# A minibinder against a Vibrio ribbon-helix-helix domain-containing protein

Target, a ribbon-helix-helix domain-containing protein from Vibrio: MVGKFIFEKSSSTYIKKSRSVRVLGHTTSISLENKYWEILDEISRKENMSRGMIISKIYQEAIDNDVKINNFSSILRTVCVIYLESNQKKSV

Starting minibinder: DSFLSNLPEKADELAEENPAFRPIAAGFYAGLDPRIFDQFLREAEERGVSIEDVRRYVAGSEAIRELLDVELAAAEARGNEEAAAVLREVRGV

The two are predicted to dock like this:
């Protein structure tokens, strides 16, 4: 049991997972490493919005700021970075 | 009002707090393409943000370390040594 528990906790954060997501009325496929899906789910809970709504809002913000959307997954990864750094407790 | 409504402002606040954030964030925005990321790091050095400043930022941020370790593990798993090398340089390993 212990060995299985230890192995089950290792390495899965970097494995890519593709999910179909409704974005502004369209279904699109998004591929992100599991760690990023975890962060998007955390944002979803904090904002009290579904994952699809979070992703749609990020897409709309990119459009509203004239950001080129050449690789939406990379935009989502960047938002995750900003989120974690903005919510990180500052040390002395 | 919400985190999502103020993303550009939050990014600017982070970069004002420590300029080393900008080349890191730019690297993620460019999909961590190793040649583009390396170019951003070189441009940051030209503006007075050394690779040591970047490494110091990374050392002080659990969040950034964790995401870089995810990306490094992914690059190594795919055998992408060019990407892994830039990530190790930034991570300081």
């Amino acid at each position: 049991m212990v060995g299985k528990f230890i192995f089950e906790k290792s390495s899965s954060t970097y494995i890519k997972k593709s999910r179909s997501v409704r974005v502004l009325g369209h279904t699109t496929s998004i591929s992100l490493e599991n760690k990023y899906w975890e962060i998007l789910d955390e944002i979803s809970r904090k904002e009290n919005m579904s994952r699809g709504m979070i992703i749609s809002k990020i897409y709309q913000e990119a459009i509203d700021n004239d950001v080129k959307i050449n690789n939406f997954s990379s935009i989502l990864r960047t938002v995750c970075v900003i989120y974690l750094e903005s919510n990180q407790k500052k040390s002395v | 009002d919400s985190f999502l409504s103020n993303l550009p402002e939050k990014a600017d606040e982070l970069a004002e707090e420590n300029p080393a954030f900008r080349p890191i964030a730019a690297g993620f925005y460019a999909g961590l393409d190793p040649r583009i990321f390396d170019q951003f790091l070189r441009e940051a050095e030209e503006r007075g943000v050394s690779i040591e400043d970047v490494r110091r930022y990374v050392a002080g941020s659990e969040a950034i370390r964790e995401l870089l370790d995810v990306e490094l593990a992914a690059a190594e798993a795919r055998g992408n040594e060019e990407a892994a090398a830039v990530l190790r340089e930034v991570r300081g390993v």

All structures and effects on binding described here were computed rather than measured.

## Ala63Ser

Ala63Ser ranked about level with the starting design, which remained the incumbent. In binder helix 5, alanine lay against target Leu84. Serine kept that contact and added a hydrogen bond to target Gln88, which may have done little more than replace bonds to water.

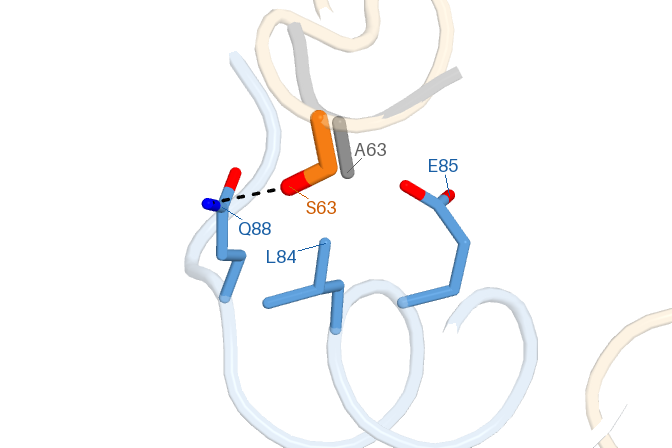
Ala63Ser with target Leu84, Glu85 and Gln88; in close-ups the old side chain is gray, the new one orange and target residues blue. The close-ups each come from a single predicted structure, whose polar contacts are dashed; the discussion ignores those that don't recur across predictions.

## Tyr57Phe

The predicted effect of Tyr57Phe was neutral, and it was not adopted. Removing the hydroxyl from this helix 4 residue cost a hydrogen bond to target Glu85, although the ring still touched the glutamate. Binder Ile64 lost contact with Glu85, while backbone hydrogen bonds formed from binder Phe3 to target Glu47 and binder Gly31 to target Ser74. The hydroxyl appeared dispensable.

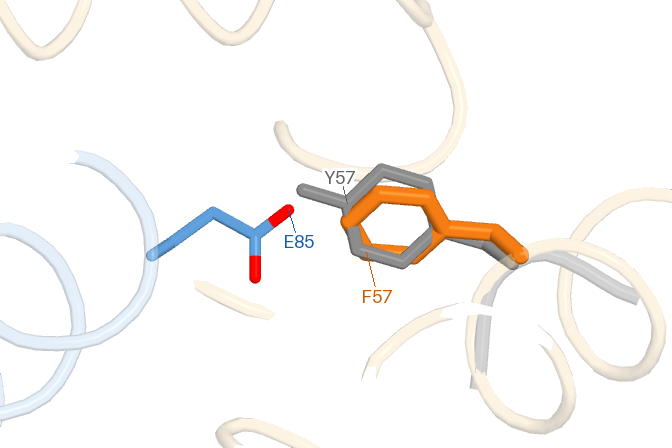
Tyr57Phe beside target Glu85.

## Glu71Gln

The Glu71Gln mutant was predicted to bind better and became the incumbent. In helix 5, glutamate had formed a salt bridge with target Arg77 but also sat near the like charge of target Glu33. Neutral glutamine gave up both interactions while preserving the hydrogen bond and packing with target Tyr36. Relief of repulsion probably outweighed the lost bridge. Binder Leu67 also reached target Ile39, and binder Phe3 gained a backbone hydrogen bond to target Glu47.

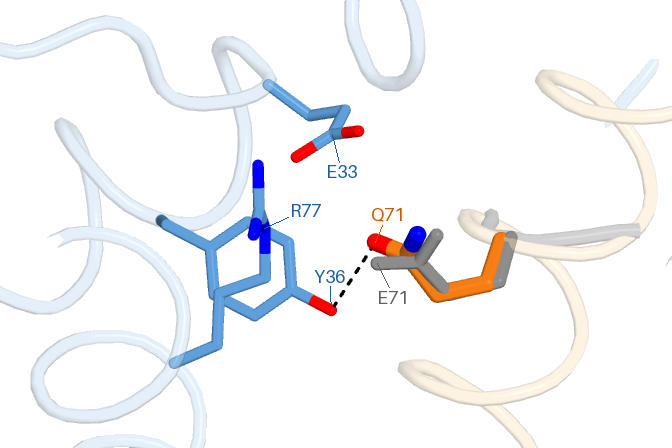
Glu71Gln among target Glu33, Tyr36 and Arg77.

## Gly31Ser

Gly31Ser ranked lower than the incumbent. This loop glycine only grazed target Asn71 and Ser74, whereas serine hydrogen-bonded to both. Elsewhere, binder Leu14 gained contact with target Lys89 and binder Ile64 lost contact with target Glu85. The new bonds brought no net benefit, perhaps because the loop needed glycine's small size or backbone freedom.

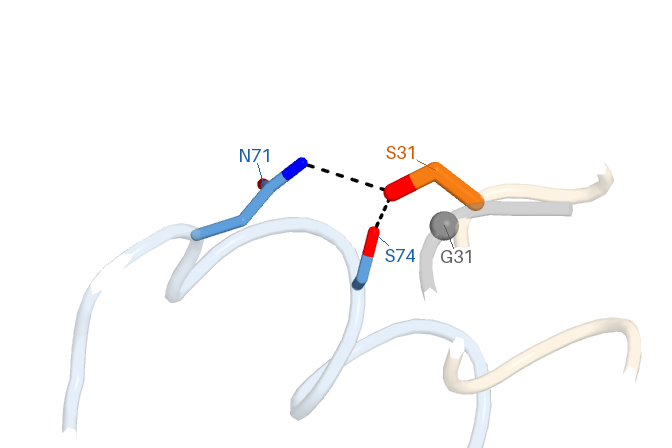
Gly31Ser near target Asn71 and Ser74.

## Arg78Ser

Arg78Ser left predicted binding essentially unchanged and was not kept. The helix 5 arginine lay near the like charge of target Lys16, and serine made no lasting contact with the target. The repulsion was presumably mild, as long, flexible side chains can let their charges move apart.

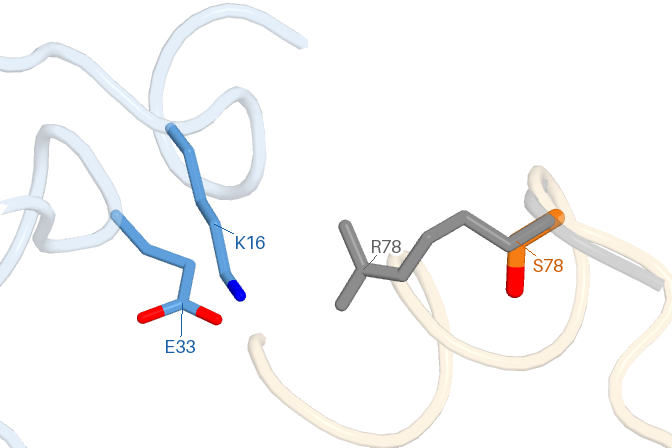
Arg78Ser with target Lys16 and Glu33.

## Ala63Arg/Glu66Lys

For Ala63Arg/Glu66Lys, the predicted effect was strongly negative. Arg63 kept the contact with target Leu84 and formed a salt bridge with target Glu42, but lacked the packing and backbone hydrogen bond that the incumbent's alanine made with target Gln88. Charge reversal at binder position 66 abolished the salt bridge and packing with target Lys35. Contact with target Val81 also passed from binder Leu67 to Ile64. The broken charge pair was a plausible cause, but neither mutation was tested alone.

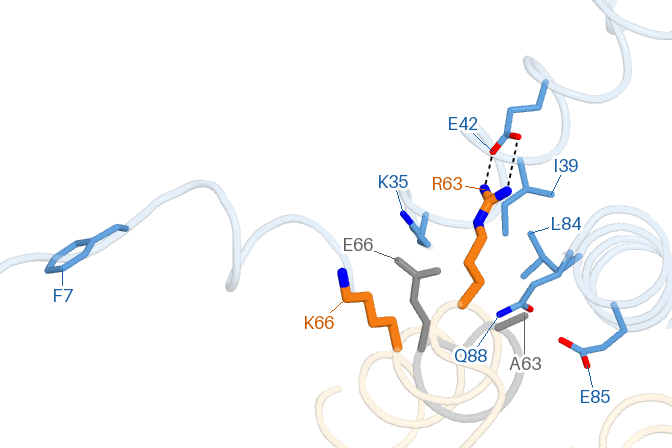
Ala63Arg/Glu66Lys with target residues including Lys35, Glu42, Leu84 and Gln88.

## Asp1Ser/Ala77Leu

Asp1Ser/Ala77Leu ranked higher, and both mutations joined Gln71 in the new incumbent. Neither residue at the binder's N-terminus engaged the target consistently. In helix 5, Ala77 had scarcely reached target Tyr14, whereas leucine settled against it, and binder Ala63 lost contact with target Gln88. Covering an aromatic side chain with a larger nonpolar one was the likelier source of the gain, although removal of the terminal aspartate could have contributed.

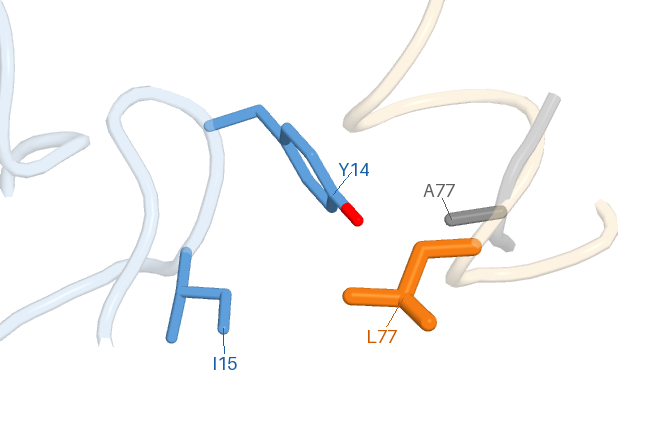
Ala77Leu beside target Tyr14 and Ile15.

## Gln71Glu

With the reversion Gln71Glu, the binder was predicted to bind worse than the incumbent. Glutamate kept the interactions with target Tyr36 and recovered the salt bridge to target Arg77, but again placed its charge near target Glu33. Binder Phe28 also lost contact with target Thr78. The preference for the amide thus held in a second sequence background.

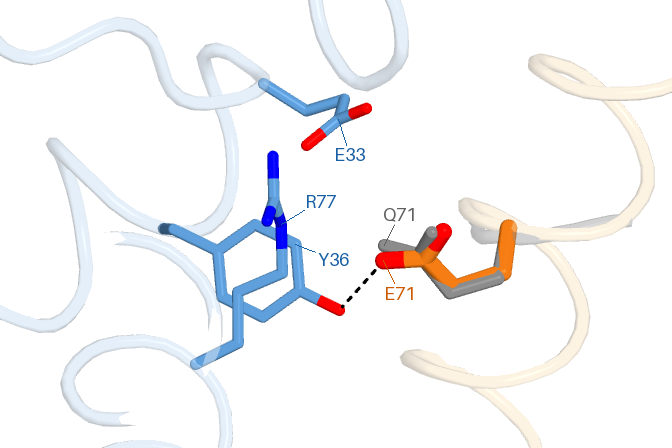
Gln71Glu among target Glu33, Tyr36 and Arg77.

## Gln71Trp

Gln71Trp ranked far lower. Glutamine had both packed against and hydrogen-bonded to target Tyr36, whereas tryptophan only brushed it, and binder Leu67 lost contact with target Ile39. Removing the charge was evidently not sufficient at position 71. The site seemed also to need a slender polar side chain able to reach the tyrosine.

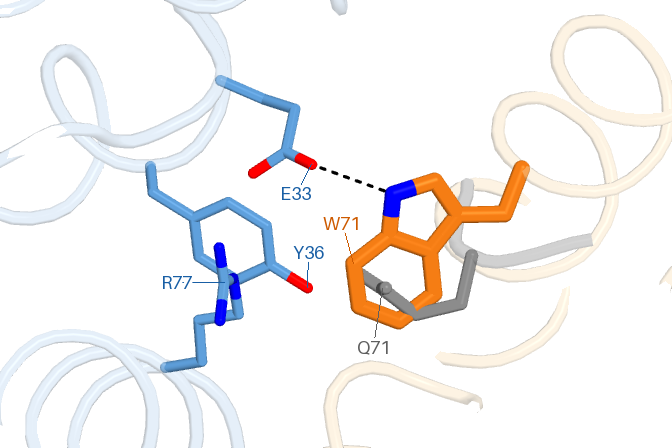
Gln71Trp with target Glu33, Tyr36 and Arg77.

## Phe3Leu/Ser61His

The Phe3Leu/Ser61His mutant was predicted to bind much worse. In helix 1, phenylalanine had spanned target Val79, Ile82 and Tyr83, of which leucine retained only Tyr83. Loop residue Ser61 had hydrogen-bonded to target Glu85, while histidine made only glancing contact with Glu85 and Gln88. Binder Pro8 gained contact with target Asn65, and binder Gln71 lost its packing with target Tyr36. Either the reduced hydrophobic coverage or the missing bond could have been responsible.

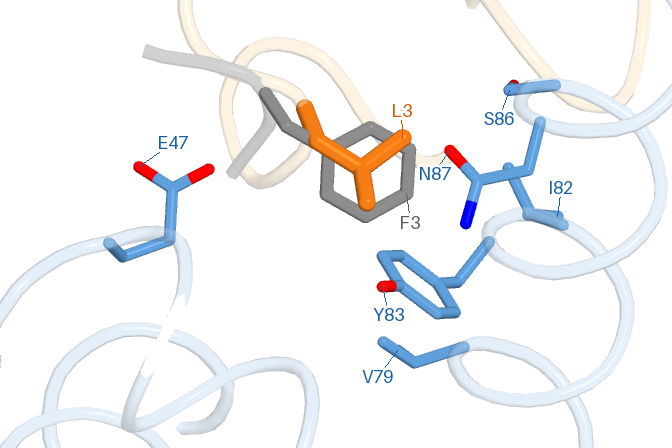
Phe3Leu with target residues including Val79, Ile82 and Tyr83.

## Gly31Ala

Gly31Ala had a negative predicted effect. The incumbent's glycine lightly touched target Ser74, and alanine instead rested against target Asn71. The contacts offered no clear explanation, but a penalty from a methyl group alone suggested that serine's hydroxyl had not been the main problem in this loop.

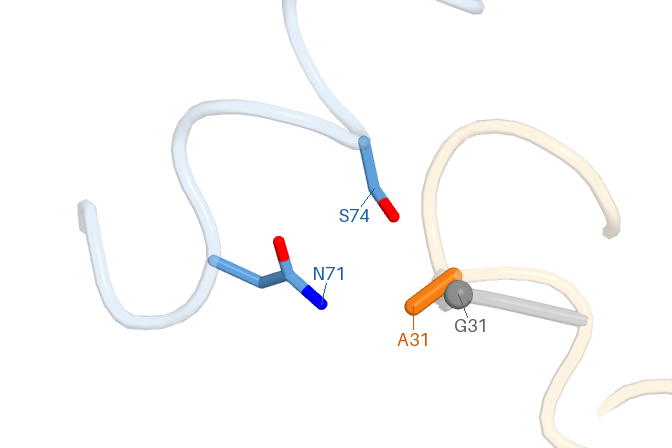
Gly31Ala near target Asn71 and Ser74.

## Ile64Leu/Leu67Phe

Ile64Leu/Leu67Phe ranked well below the incumbent, by a large margin. Leu64 preserved the contact with target Glu85. Leu67 had fitted among target Tyr36, Ile39, Val81 and Leu84, but phenylalanine left the latter two and touched Lys35. Binder Gln71 lost its hold on target Tyr36 and binder Val70 lost target Lys35, while binder Leu4 gained target Glu47. The ring may have displaced helix 5, although its effect was not separated from that of Leu64.

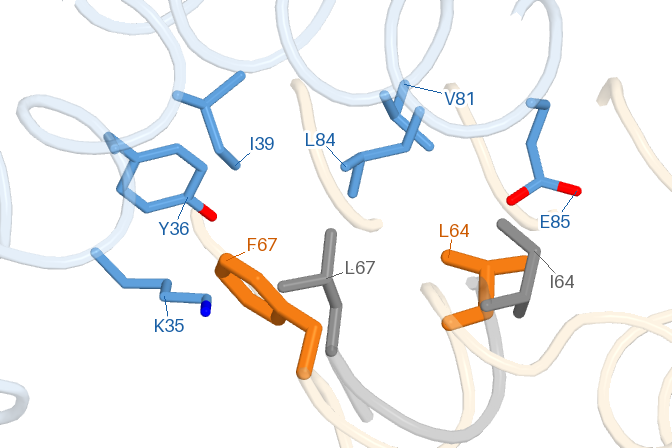
Ile64Leu/Leu67Phe with target Lys35, Tyr36, Ile39, Val81, Leu84 and Glu85, the old binder superimposed on the new pose.

## Tyr29Ala

Predicted binding was worse with Tyr29Ala. This helix 2 position kept its backbone hydrogen bond to target Thr78, but alanine could not reach target Val67 and Ile75, which the ring had covered. Binder Lys10 also approached the like charge of target Lys90, and binder Gly31 gained a backbone hydrogen bond to target Ser74. Lost hydrophobic packing was the simplest explanation.

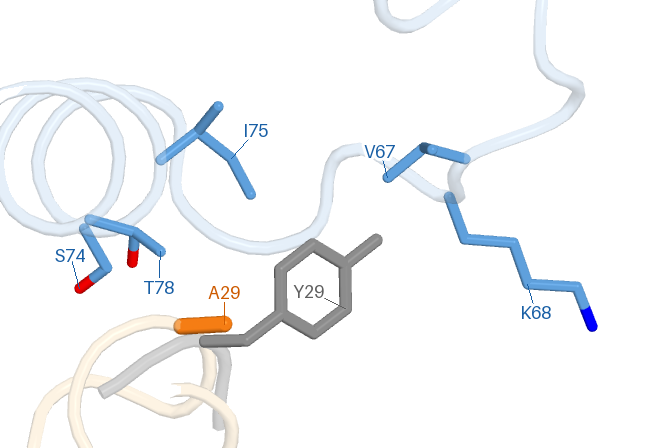
Tyr29Ala with target residues including Val67, Ile75 and Thr78.

## Gly31Val

The predicted effect of Gly31Val was negative. Where glycine had grazed target Ser74, valine made only slight contact with Asn71, Ser74 and Arg77. Binder Tyr29 gained a backbone hydrogen bond to target Ser74, but binder Ser2, Phe28 and Leu67 lost interactions with target Glu47, Thr78 and Ile39, respectively. Serine, alanine and valine all ranked below glycine, consistent with a loop that accommodated side chains poorly.

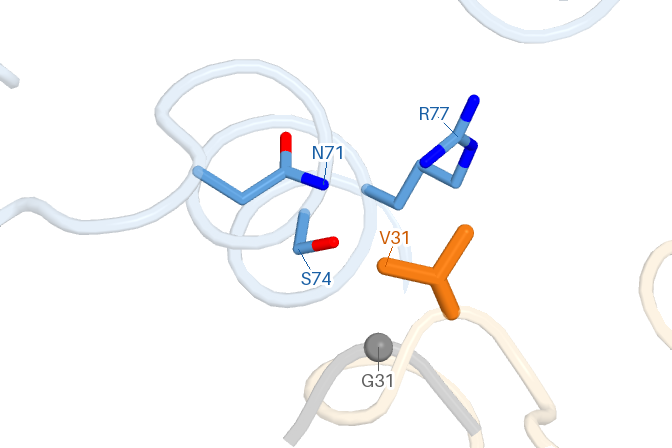
Gly31Val near target Asn71, Ser74 and Arg77.

## Val70Leu

Val70Leu was predicted to bind far worse. Both side chains at this helix 5 position contacted target Thr13, Tyr14, Glu33 and Lys35, and the mutant added contacts from binder Leu4 to target Glu47 and binder Ile64 to target Val81. These changes did not account for the drop. The longer leucine may have fitted the same site less closely.

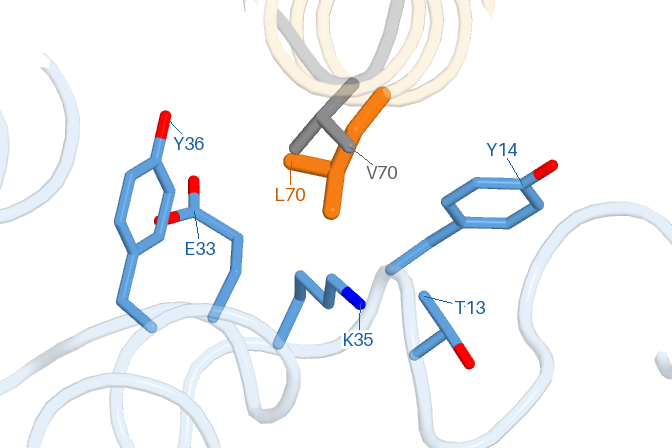
Val70Leu among target Thr13, Tyr14, Glu33, Lys35 and Tyr36.

## Ala63Ile/Ala74Val

Ala63Ile/Ala74Val had a large negative predicted effect. Ile63 kept the contact with target Leu84 and added Gln88, while Val74, like alanine, touched target Glu33. Binder Leu67 lost target Leu84, binder Phe28 lost target Thr78, and binder Tyr29 shifted from target Val67 toward Ser74. Added bulk on helix 5 may have pushed the partners out of register, and β-branched residues also favor helices less than alanine does. The individual contributions remained unresolved.

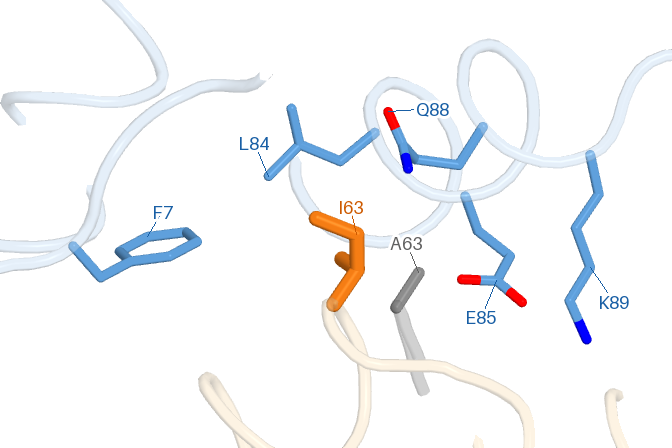
Ala63Ile with target residues including Leu84, Glu85 and Gln88.

## Phe3Val/Gln71Glu

The Phe3Val/Gln71Glu mutant ranked lower. Valine retained target Tyr83 but lost Val79 and Ile82, gaining packing and a backbone hydrogen bond with target Glu47. Glu71 again bridged to target Arg77 while lying near Glu33. Binder Leu14 and Leu67 lost contact with target Ile82 and Ile39, respectively. Since Gln71Glu had lowered the ranking by itself, this mutant did not establish a separate cost for valine.

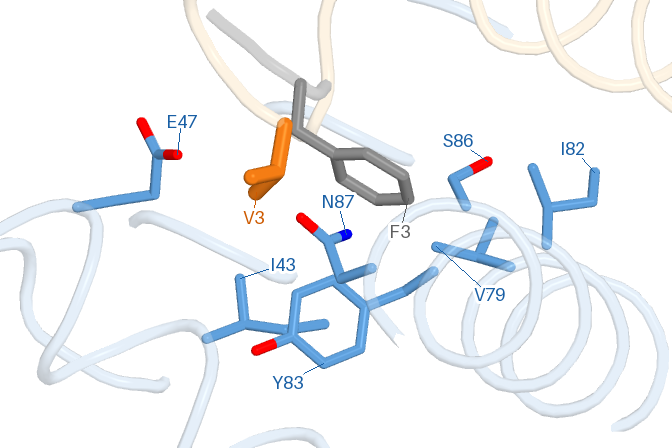
Phe3Val with target residues including Glu47, Val79, Ile82 and Tyr83.

## Ala25Arg/Val70Ser

Ala25Arg/Val70Ser ranked far lower, and its placement on the target was too uncertain to assign contacts. In the incumbent, Ala25 of helix 2 just reached target Thr78, and Val70 nestled among target Thr13, Tyr14, Glu33 and Lys35. Arginine may have been too bulky, or serine too small and polar to replace valine's packing, but the two could not be distinguished.

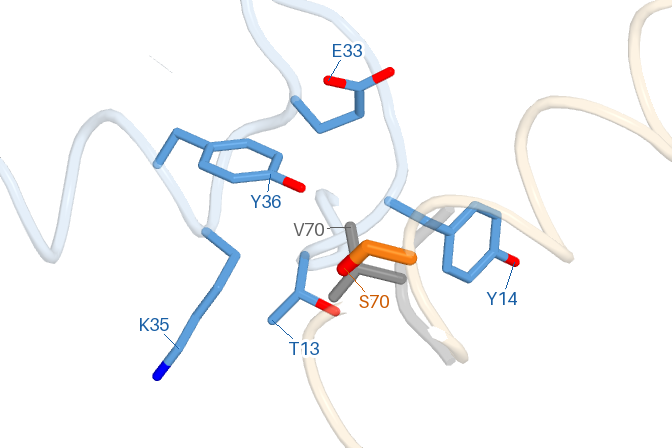
Val70Ser with target Thr13, Tyr14, Glu33, Lys35 and Tyr36, the mutant superimposed on the earlier design's pose.

## The resulting design

The best design carried Asp1Ser/Glu71Gln/Ala77Leu. It ranked far higher than the starting design, and its interface was predicted with confidence.

Final sequence: SSFLSNLPEKADELAEENPAFRPIAAGFYAGLDPRIFDQFLREAEERGVSIEDVRRYVAGSEAIRELLDVQLAAAELRGNEEAAAVLREVRGV

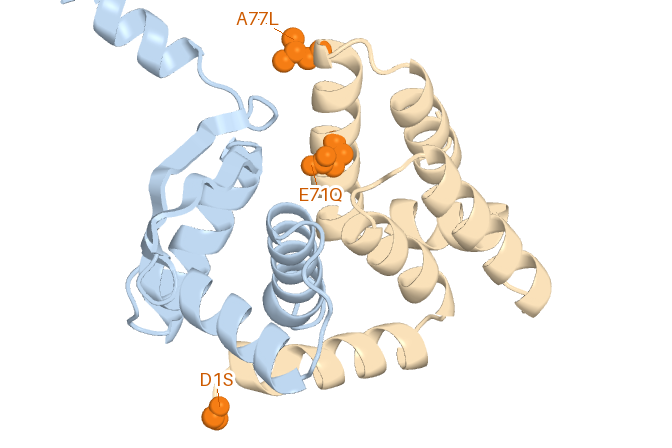
The final complex, with the target pale blue, the binder pale orange and the side chains that differ from the start as orange spheres.

## What the predictions favored

The predictions favored nonpolar coverage of the target helix bearing Ile75, Val79, Val81, Ile82, Tyr83 and Leu84. Binder Phe3, Leu7, Ala11, Leu14, Phe21, Phe28, Tyr29 and Leu67 supplied it, while Leu4 covered target Ile54, Lys57 and Ile58. Only Tyr29 among these was mutated alone, and its ring was preferred to alanine. Support for Phe3 and Leu67 came from modelled contacts and double mutants.

Along binder helix 5, the preferred pattern was valine at 70, a neutral amide at 71 bonding to target Tyr36 beside Glu33, and probably leucine at 77 against target Tyr14. Less direct evidence supported small residues at 63 and 74, an acid at 66 facing target Lys35, and serine at 61 bonding to target Glu85. The hydroxyl of binder Tyr57 and the charge of binder Arg78 mattered little.

The changes to avoid, according to the predictions, were the side chains tried in place of binder Gly31, glutamate or tryptophan at 71, and leucine at 70. Against this target, an added hydrogen bond or salt bridge was no guarantee of better predicted binding, and side-chain fit and neighboring charges appeared to matter more.